# Side-chain replacements in a minibinder against a Bacteroidota sigma-70 subunit

The target is RNA polymerase subunit sigma-70 from Bacteroidota, or possibly one domain of it. The site is largely helical and combines nonpolar side chains with lysines, arginines and glutamates.

Target sequence: MNKLTEETFKYIYNKYFDNIRRYLYYRSNDTELSTDIAQEVFIKFWKKDFKYNKKTKSLLYKIASNLFVDYIRKKKNETEYLKEIKFQFKEASLENNLEYKELKENYEKKLARLPEKQRTTFLMHRMENLKYKEIAERLKVSIKTVEKRMSMALSELKKIINYK

Starting design, an 80-residue minibinder: SRRRRLLDRLDDIVDEIMNALGVLNPDWLDEPPATRRRRIRRTIRAARDVLDEADPDDPPIRDFARRLIRILRGALEAVQ

Predicted structure:
């Protein structure tokens, strides 16, 4: 059993916490829930004494997805949350680029407006890096359904004229 | 249709920008500068290809492609 040191855990937390919180935020549109579940992801990672390797990132996302699904099953209601959302996340060195900031904000607004199933499918593909077959297995739907959800998500995101 | 294909390519470029600049994949910002520059240059080339293929009488597609190129050039200069 590979033991996780406190120093290595702090490194993993500092490196990935905002990534996991951003993923959960894009899935839920809920700031507090995203922070709470992200914290629980790292508590679980620590308690299970997982080793640090190249698969650590995908494992953290898998734990996050499982905890989020468990929460949704308990709640049974989707919260639609049209959104004025102001998380602070890691930033590229483009703080003075107004065109980038506008593009990013418009992209995030369109992502938040996606129907929940389309948004989940898109995020599993783009942020978790799951292939369509893996998404289909995770969500218990056909590959055809995953393809349709991705196509619809991309169609909504592609309204270029609305990008200033 | 040609216009629809160009719009699809611009959307792919926006997604690539969101990944390359860390919105969807923040870990990418930790990659070596040469690797990051190569991805950004490839994305610029894709956007220039759209601009070159776009109908001269289709300002929305051309203007958006130019905007993406400006963003990507800024990102390229900001690496390191």
């Amino acid at each position: 059993m590979n033991k996780l040191t406190e120093e290595t855990f702090k490194y993993i937390y500092n490196k990935y916490f905002d990534n996991i919180r951003r993923y959960l935020y894009y899935r839920s549109n809920d700031t507090e829930l995203s922070t709470d579940i992200a914290q629980e992801v790292f508590i679980k990672f620590w308690k299970k004494d997982f080793k640090y390797n190249k698969k650590t990132k995908s494992l953290l996302y898998k734990i996050a997805s499982n905890l989020f699904v468990d929460y949704i099953r308990k709640k049974k209601n989707e919260t639609e949350y049209l959104k004025e959302i102001k998380f602070q996340f890691k930033e590229a060195s483009l703080e003075n680029n107004l065109e980038y900031k506008e593009l990013k904000e418009n992209y995030e607004k369109k992502l938040a407006r996606l129907p929940e199933k389309q948004r989940t499918t898109f995020l599993m593909h783009r942020m978790e890096n799951l292939k369509y077959k893996e998404i289909a297995e995770r969500l218990k739907v056909s590959i055809k359904t995953v393809e349709k959800r991705m196509s619809m998500a991309l169609s909504e995101l592609k309204k270029i004229i609305n990008y200033k | 249709s040609r216009r629809r294909r160009l719009l699809d390519r611009l959307d792919d470029i926006v997604d690539e920008i969101m990944n390359a600049l860390g919105v969807l994949n923040p870990d990418w910002l930790d990659e070596p500068p040469a690797t990051r520059r190569r991805r950004i240059r490839r994305t610029i080339r894709a956007a220039r290809d759209v601009l070159d293929e776009a109908d001269p009488d289709d300002p929305p597609i051309r203007d958006f492609a130019r905007r993406l190129i400006r963003i990507l050039r800024g990102a390229l200069e900001a690496v390191q």

All structures and effects on binding described here come from computational prediction, not from experiment. Each mutant is made from, and compared with, the incumbent, meaning the best design so far.

## 1. Asp15Gln and Ile71His

Introducing Asp15Gln and Ile71His gives a large decline in predicted binding. In the incumbent, Asp15 on helix 1 bonds with target Tyr107 and Arg126, while Ile71 on helix 4 rests against target Glu99, Tyr100 and Leu103. The mutant cannot be placed reliably on the target. Losing a salt bridge and a nonpolar contact could both matter, and neither replacement is kept.

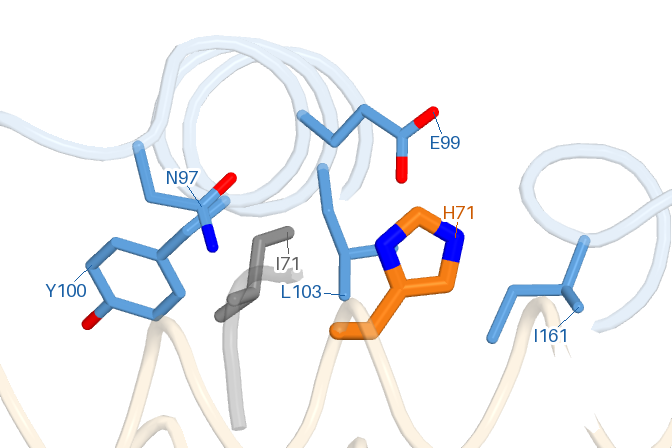
Ile71His near target Glu99, Tyr100 and Leu103, with the old side chain gray, the new one orange and target residues blue. In every panel, a dashed line is a polar contact in that particular model; the description keeps to bonds found in a majority of the models.

## 2. Leu7Asp and Pro60Met

Here Leu7Asp and Pro60Met are examined, and modelled binding is essentially unaffected. Neither original residue has a lasting target contact. Asp7 on helix 1 only grazes target Asn162, while Met60 on helix 4 meets target Tyr163. These peripheral contacts appear to add little, and the incumbent stays.

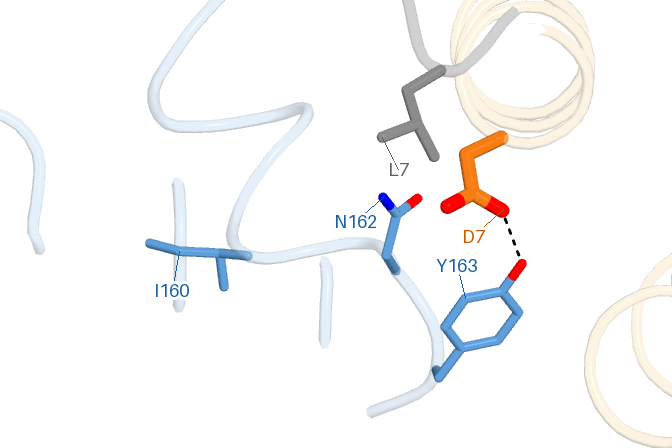
Leu7Asp beside target Ile160, Asn162 and Tyr163.

## 3. Asp11Phe and Leu21Phe

The mutant with Asp11Phe and Leu21Phe is predicted to bind more tightly than the incumbent. Both positions lie on helix 1. Asp11 touches only target Lys158, whereas Phe11 also reaches Leu154 and Leu157. Leu21 lies against target Leu94 and Tyr100, but Phe21 finds no stable partner. Covering the leucines near position 11 is the likelier source of the gain, although the replacements are not tested separately. Both are carried forward.

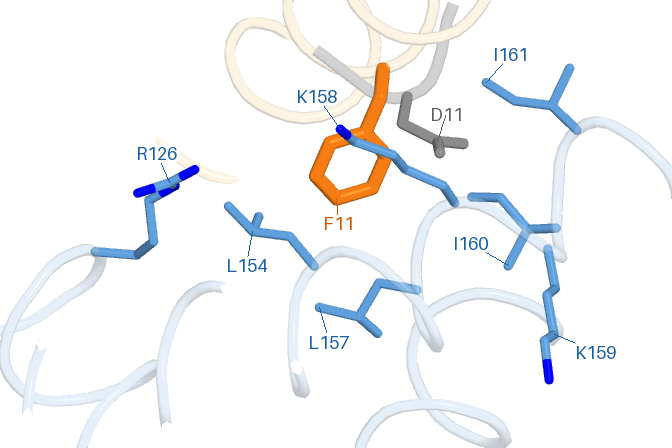
Asp11Phe among target Leu154, Leu157, Lys158 and their neighbours.

## 4. Leu24Trp

Introducing Leu24Trp improves computed binding. In the incumbent, Leu24, in the loop after helix 1, merely brushes target Asn19, Arg22 and Tyr26. Trp24 settles against target Tyr107, Phe122, Arg126 and Met127. The broad indole ring probably fills an aromatic, largely nonpolar recess that leucine occupies poorly. This mutant becomes the incumbent.

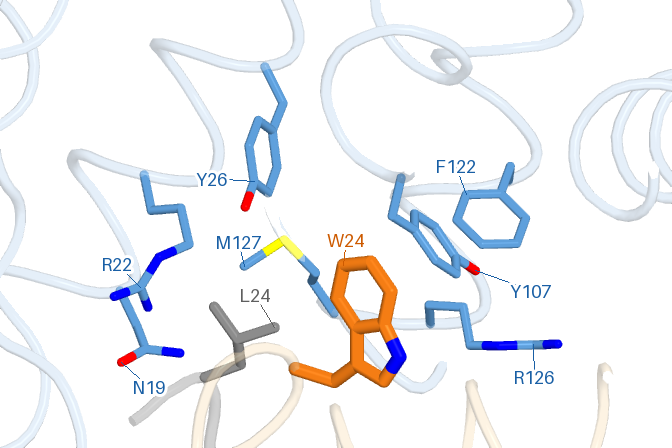
Leu24Trp with target Tyr26, Tyr107, Phe122, Arg126 and Met127.

## 5. Phe64Tyr and Arg70Tyr

Here Phe64Tyr and Arg70Tyr, both on helix 4, are examined, and predicted binding stays about the same. Tyr64 keeps the phenylalanine's contact with target Ile161 but loses Leu103. Tyr70 lies against target Glu99, with which Arg70 formed a salt bridge. Binder Arg67 now pairs with that glutamate, which may compensate. The pair is not retained.

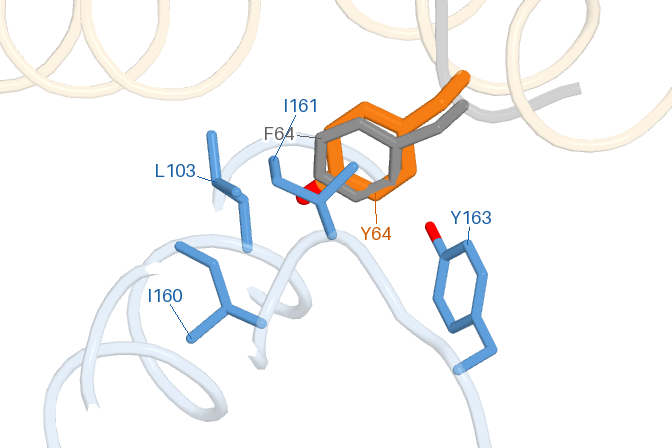
Phe64Tyr near target Leu103, Ile160, Ile161 and Tyr163.

## 6. Phe11Tyr and Leu29Phe

The mutant with Phe11Tyr and Leu29Phe is expected to bind about as tightly as the incumbent. Tyr11 preserves most of the ring's packing and adds a hydrogen bond to target Tyr107, but gives up target Ile160, in what may be an even exchange. Position 29 on helix 2 makes no consistent target contact with either side chain. The incumbent stands.

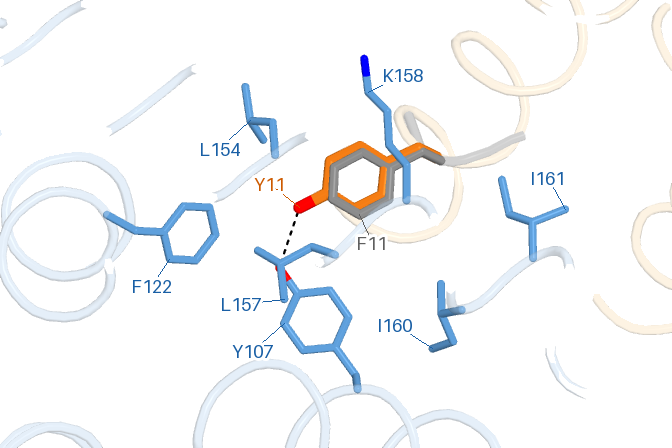
Phe11Tyr among target Tyr107, Leu154, Leu157, Lys158 and Ile160.

## 7. Phe11Arg and Gly74Lys

Introducing Phe11Arg and Gly74Lys produces no clear shift in modelled binding. Arg11 loses the ring's contacts with target Tyr107, Leu157 and Ile160 and brings a like charge near Lys158. However, it still lies along target Leu154 and Lys158, and it hydrogen-bonds to the Leu154 backbone. On helix 4, Lys74 reaches target Asn97, where glycine only skimmed Leu94. These gains may offset the losses, and neither replacement is adopted.

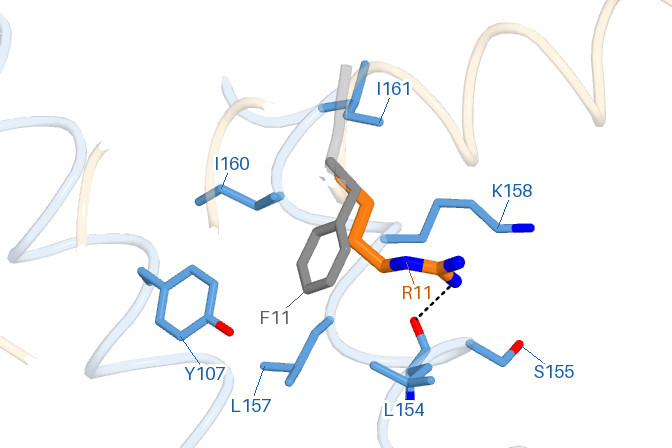
Phe11Arg beside target Tyr107, Leu154 and Lys158.

## 8. Gly22Leu and Asp27Ala

Here Gly22Leu and Asp27Ala are examined, and predicted binding is greatly diminished. In the loop, the backbone of Gly22 hydrogen-bonds to target Asn19, while Leu22 instead contacts target Leu94 and Tyr100. On helix 2, Ala27 loses the aspartate's salt bridge to target Lys15 and hydrogen bond to Tyr16. The binder shifts on the target, suggesting that these polar links help position it, though the share of each replacement is unresolved. Both are discarded.

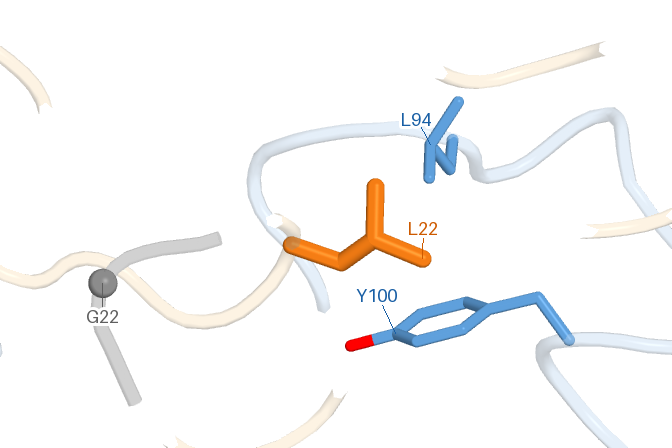
Gly22Leu near target Leu94 and Tyr100, with the old binder superposed on the new pose.

## 9. Asp27His

Taken alone, Asp27His is predicted to make binding weaker than the incumbent's. Histidine keeps neither of the aspartate's bonds to target Lys15 and Tyr16 and finds no other steady partner. The binder again moves, and its Gly22 loses the bond to target Asn19. A mostly neutral ring seems a poor match for this lysine-bearing patch, and Asp27 remains.

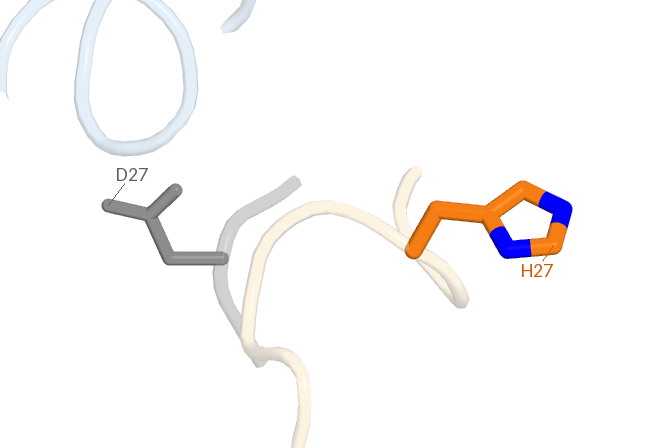
Asp27His with the old binder superposed on the new pose and no target residue near enough to draw.

## 10. Phe64Tyr

Introducing Phe64Tyr by itself leaves computed binding about level. As in mutant 5, the ring stays on target Ile161 and leaves Leu103. The added hydroxyl appears to be tolerated without forming a bond to the target, and Phe64 is kept.

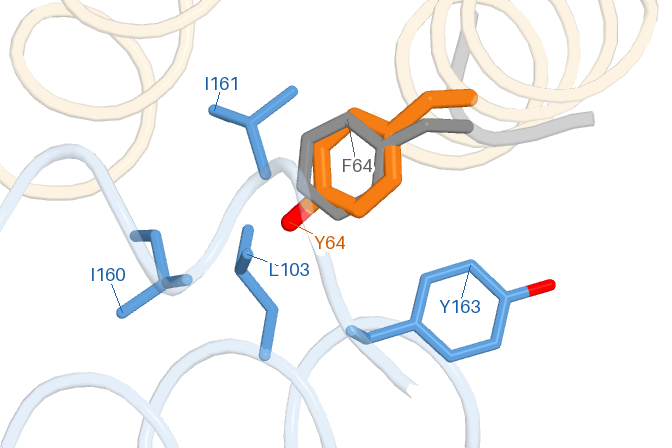
Phe64Tyr with target Leu103, Ile160, Ile161 and Tyr163.

## 11. Leu7Arg and Ala75Arg

Here Leu7Arg and Ala75Arg are examined, and predicted binding is enhanced. Arg7 rests on target Ile161, as leucine did. On helix 4, Ala75 grazes target Leu94, and Arg75 has no persistent contact. These local contacts do not explain the gain. It may be indirect, since binder Phe64 and Arg67 now engage target Tyr163 and the backbone of binder Val23 bonds to target Arg22. Both replacements are carried forward.

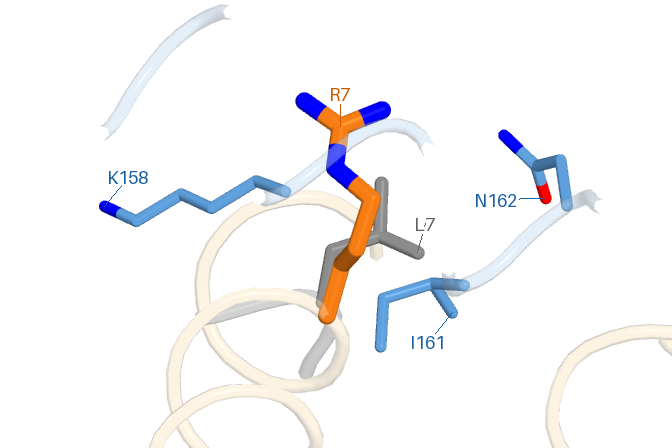
Leu7Arg beside target Lys158, Ile161 and Asn162.

## 12. Asp27Asn

Taken alone, the Asp27Asn mutant is expected to bind about as tightly as the incumbent. A hydrogen bond to target Lys15 takes the place of the salt bridge to that lysine and the bond to Tyr16. Set against Asp27His, this suggests that keeping a polar link matters more than the negative charge itself. The incumbent is unchanged.

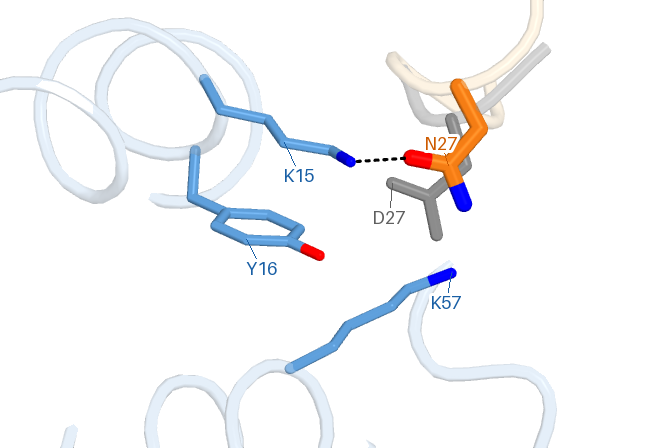
Asp27Asn near target Lys15, Tyr16 and Lys57.

## 13. Asp8Glu and Asp15Phe

Introducing Asp8Glu and Asp15Phe on helix 1 brings a decline in modelled binding. Glu8 preserves the aspartate's salt bridge with target Lys158. Phe15 still touches target Arg126 but cannot pair with its charge as Asp15 does. That loss is the likelier cause, although it is not isolated and binder Phe64 and Arg67 also lose interactions with target Tyr163. The pair is dropped.

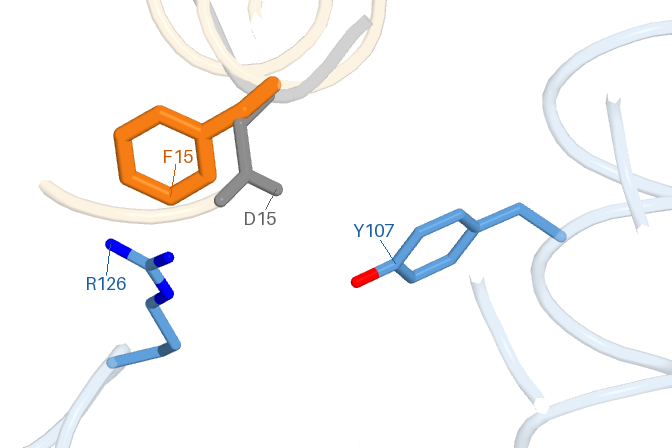
Asp15Phe beside target Tyr107 and Arg126.

## 14. Ile71Tyr

Here Ile71Tyr is examined, and predicted binding is diminished. Tyrosine retains target Glu99 and Tyr100 but exchanges Leu103 for the polar Asn97. Elsewhere, binder Phe21, Gly22 and Asn25 lose contacts with target Tyr100, Asn19 and Lys57, respectively. A polar ring probably fits here less well than a compact aliphatic side chain, and Ile71 stays.

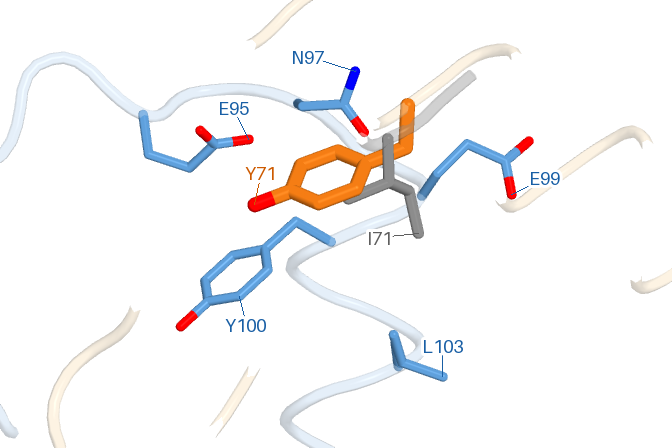
Ile71Tyr among target Asn97, Glu99, Tyr100 and Leu103.

## 15. Asp8Tyr and Asp27Glu

The mutant with Asp8Tyr and Asp27Glu is predicted to bind about as tightly as the incumbent. Tyr8 remains against target Lys158 without the salt bridge. Glu27 leaves target Lys15 and Tyr16 to pair with Lys57, so a different lysine may serve as the polar anchor. Binder Asn25 also gains a hydrogen bond to target Asn129. Neither replacement is kept.

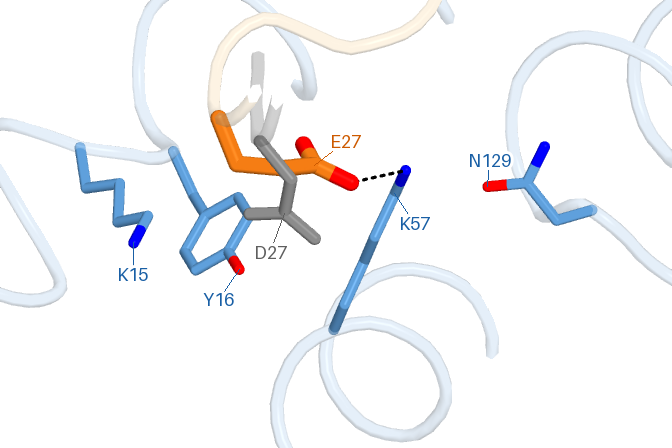
Asp27Glu near target Lys15, Tyr16, Lys57 and Asn129.

## The final design and what the predictions favour

The best design overall is mutant 11, which carries Leu7Arg, Asp11Phe, Leu21Phe, Leu24Trp and Ala75Arg. Its predicted binding is far better than that of the starting design, and its interface is modelled with confidence.

Final sequence: SRRRRLRDRLFDIVDEIMNAFGVWNPDWLDEPPATRRRRIRRTIRAARDVLDEADPDDPPIRDFARRLIRILRGRLEAVQ

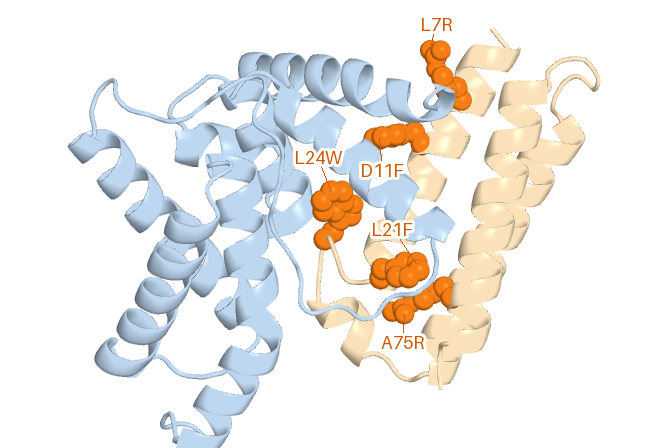
The final complex, with the target pale blue, the binder pale orange and side chains that differ from the start as orange spheres.

The predictions favour a binder that covers the target's nonpolar patches. The clearest case is tryptophan at binder position 24, against target Tyr107, Phe122 and Met127. Position 11 appears to suit a large side chain that reaches target Leu154, with tyrosine and arginine each matching phenylalanine in paired replacements. Position 71 favours the compact isoleucine on target Leu103, while position 64 accepts phenylalanine or tyrosine. Arginines at positions 7 and 75 are favoured together, for reasons that remain unclear.

Around this packing, the predictions favour polar anchors: aspartate at binder position 15 facing target Arg126, a loop backbone bonded to target Asn19, and an acid or amide at position 27 that reaches a target lysine. They argue against histidine at position 27 and tyrosine at position 71 and, on the evidence of paired replacements only, against giving up binder Asp15 or Gly22.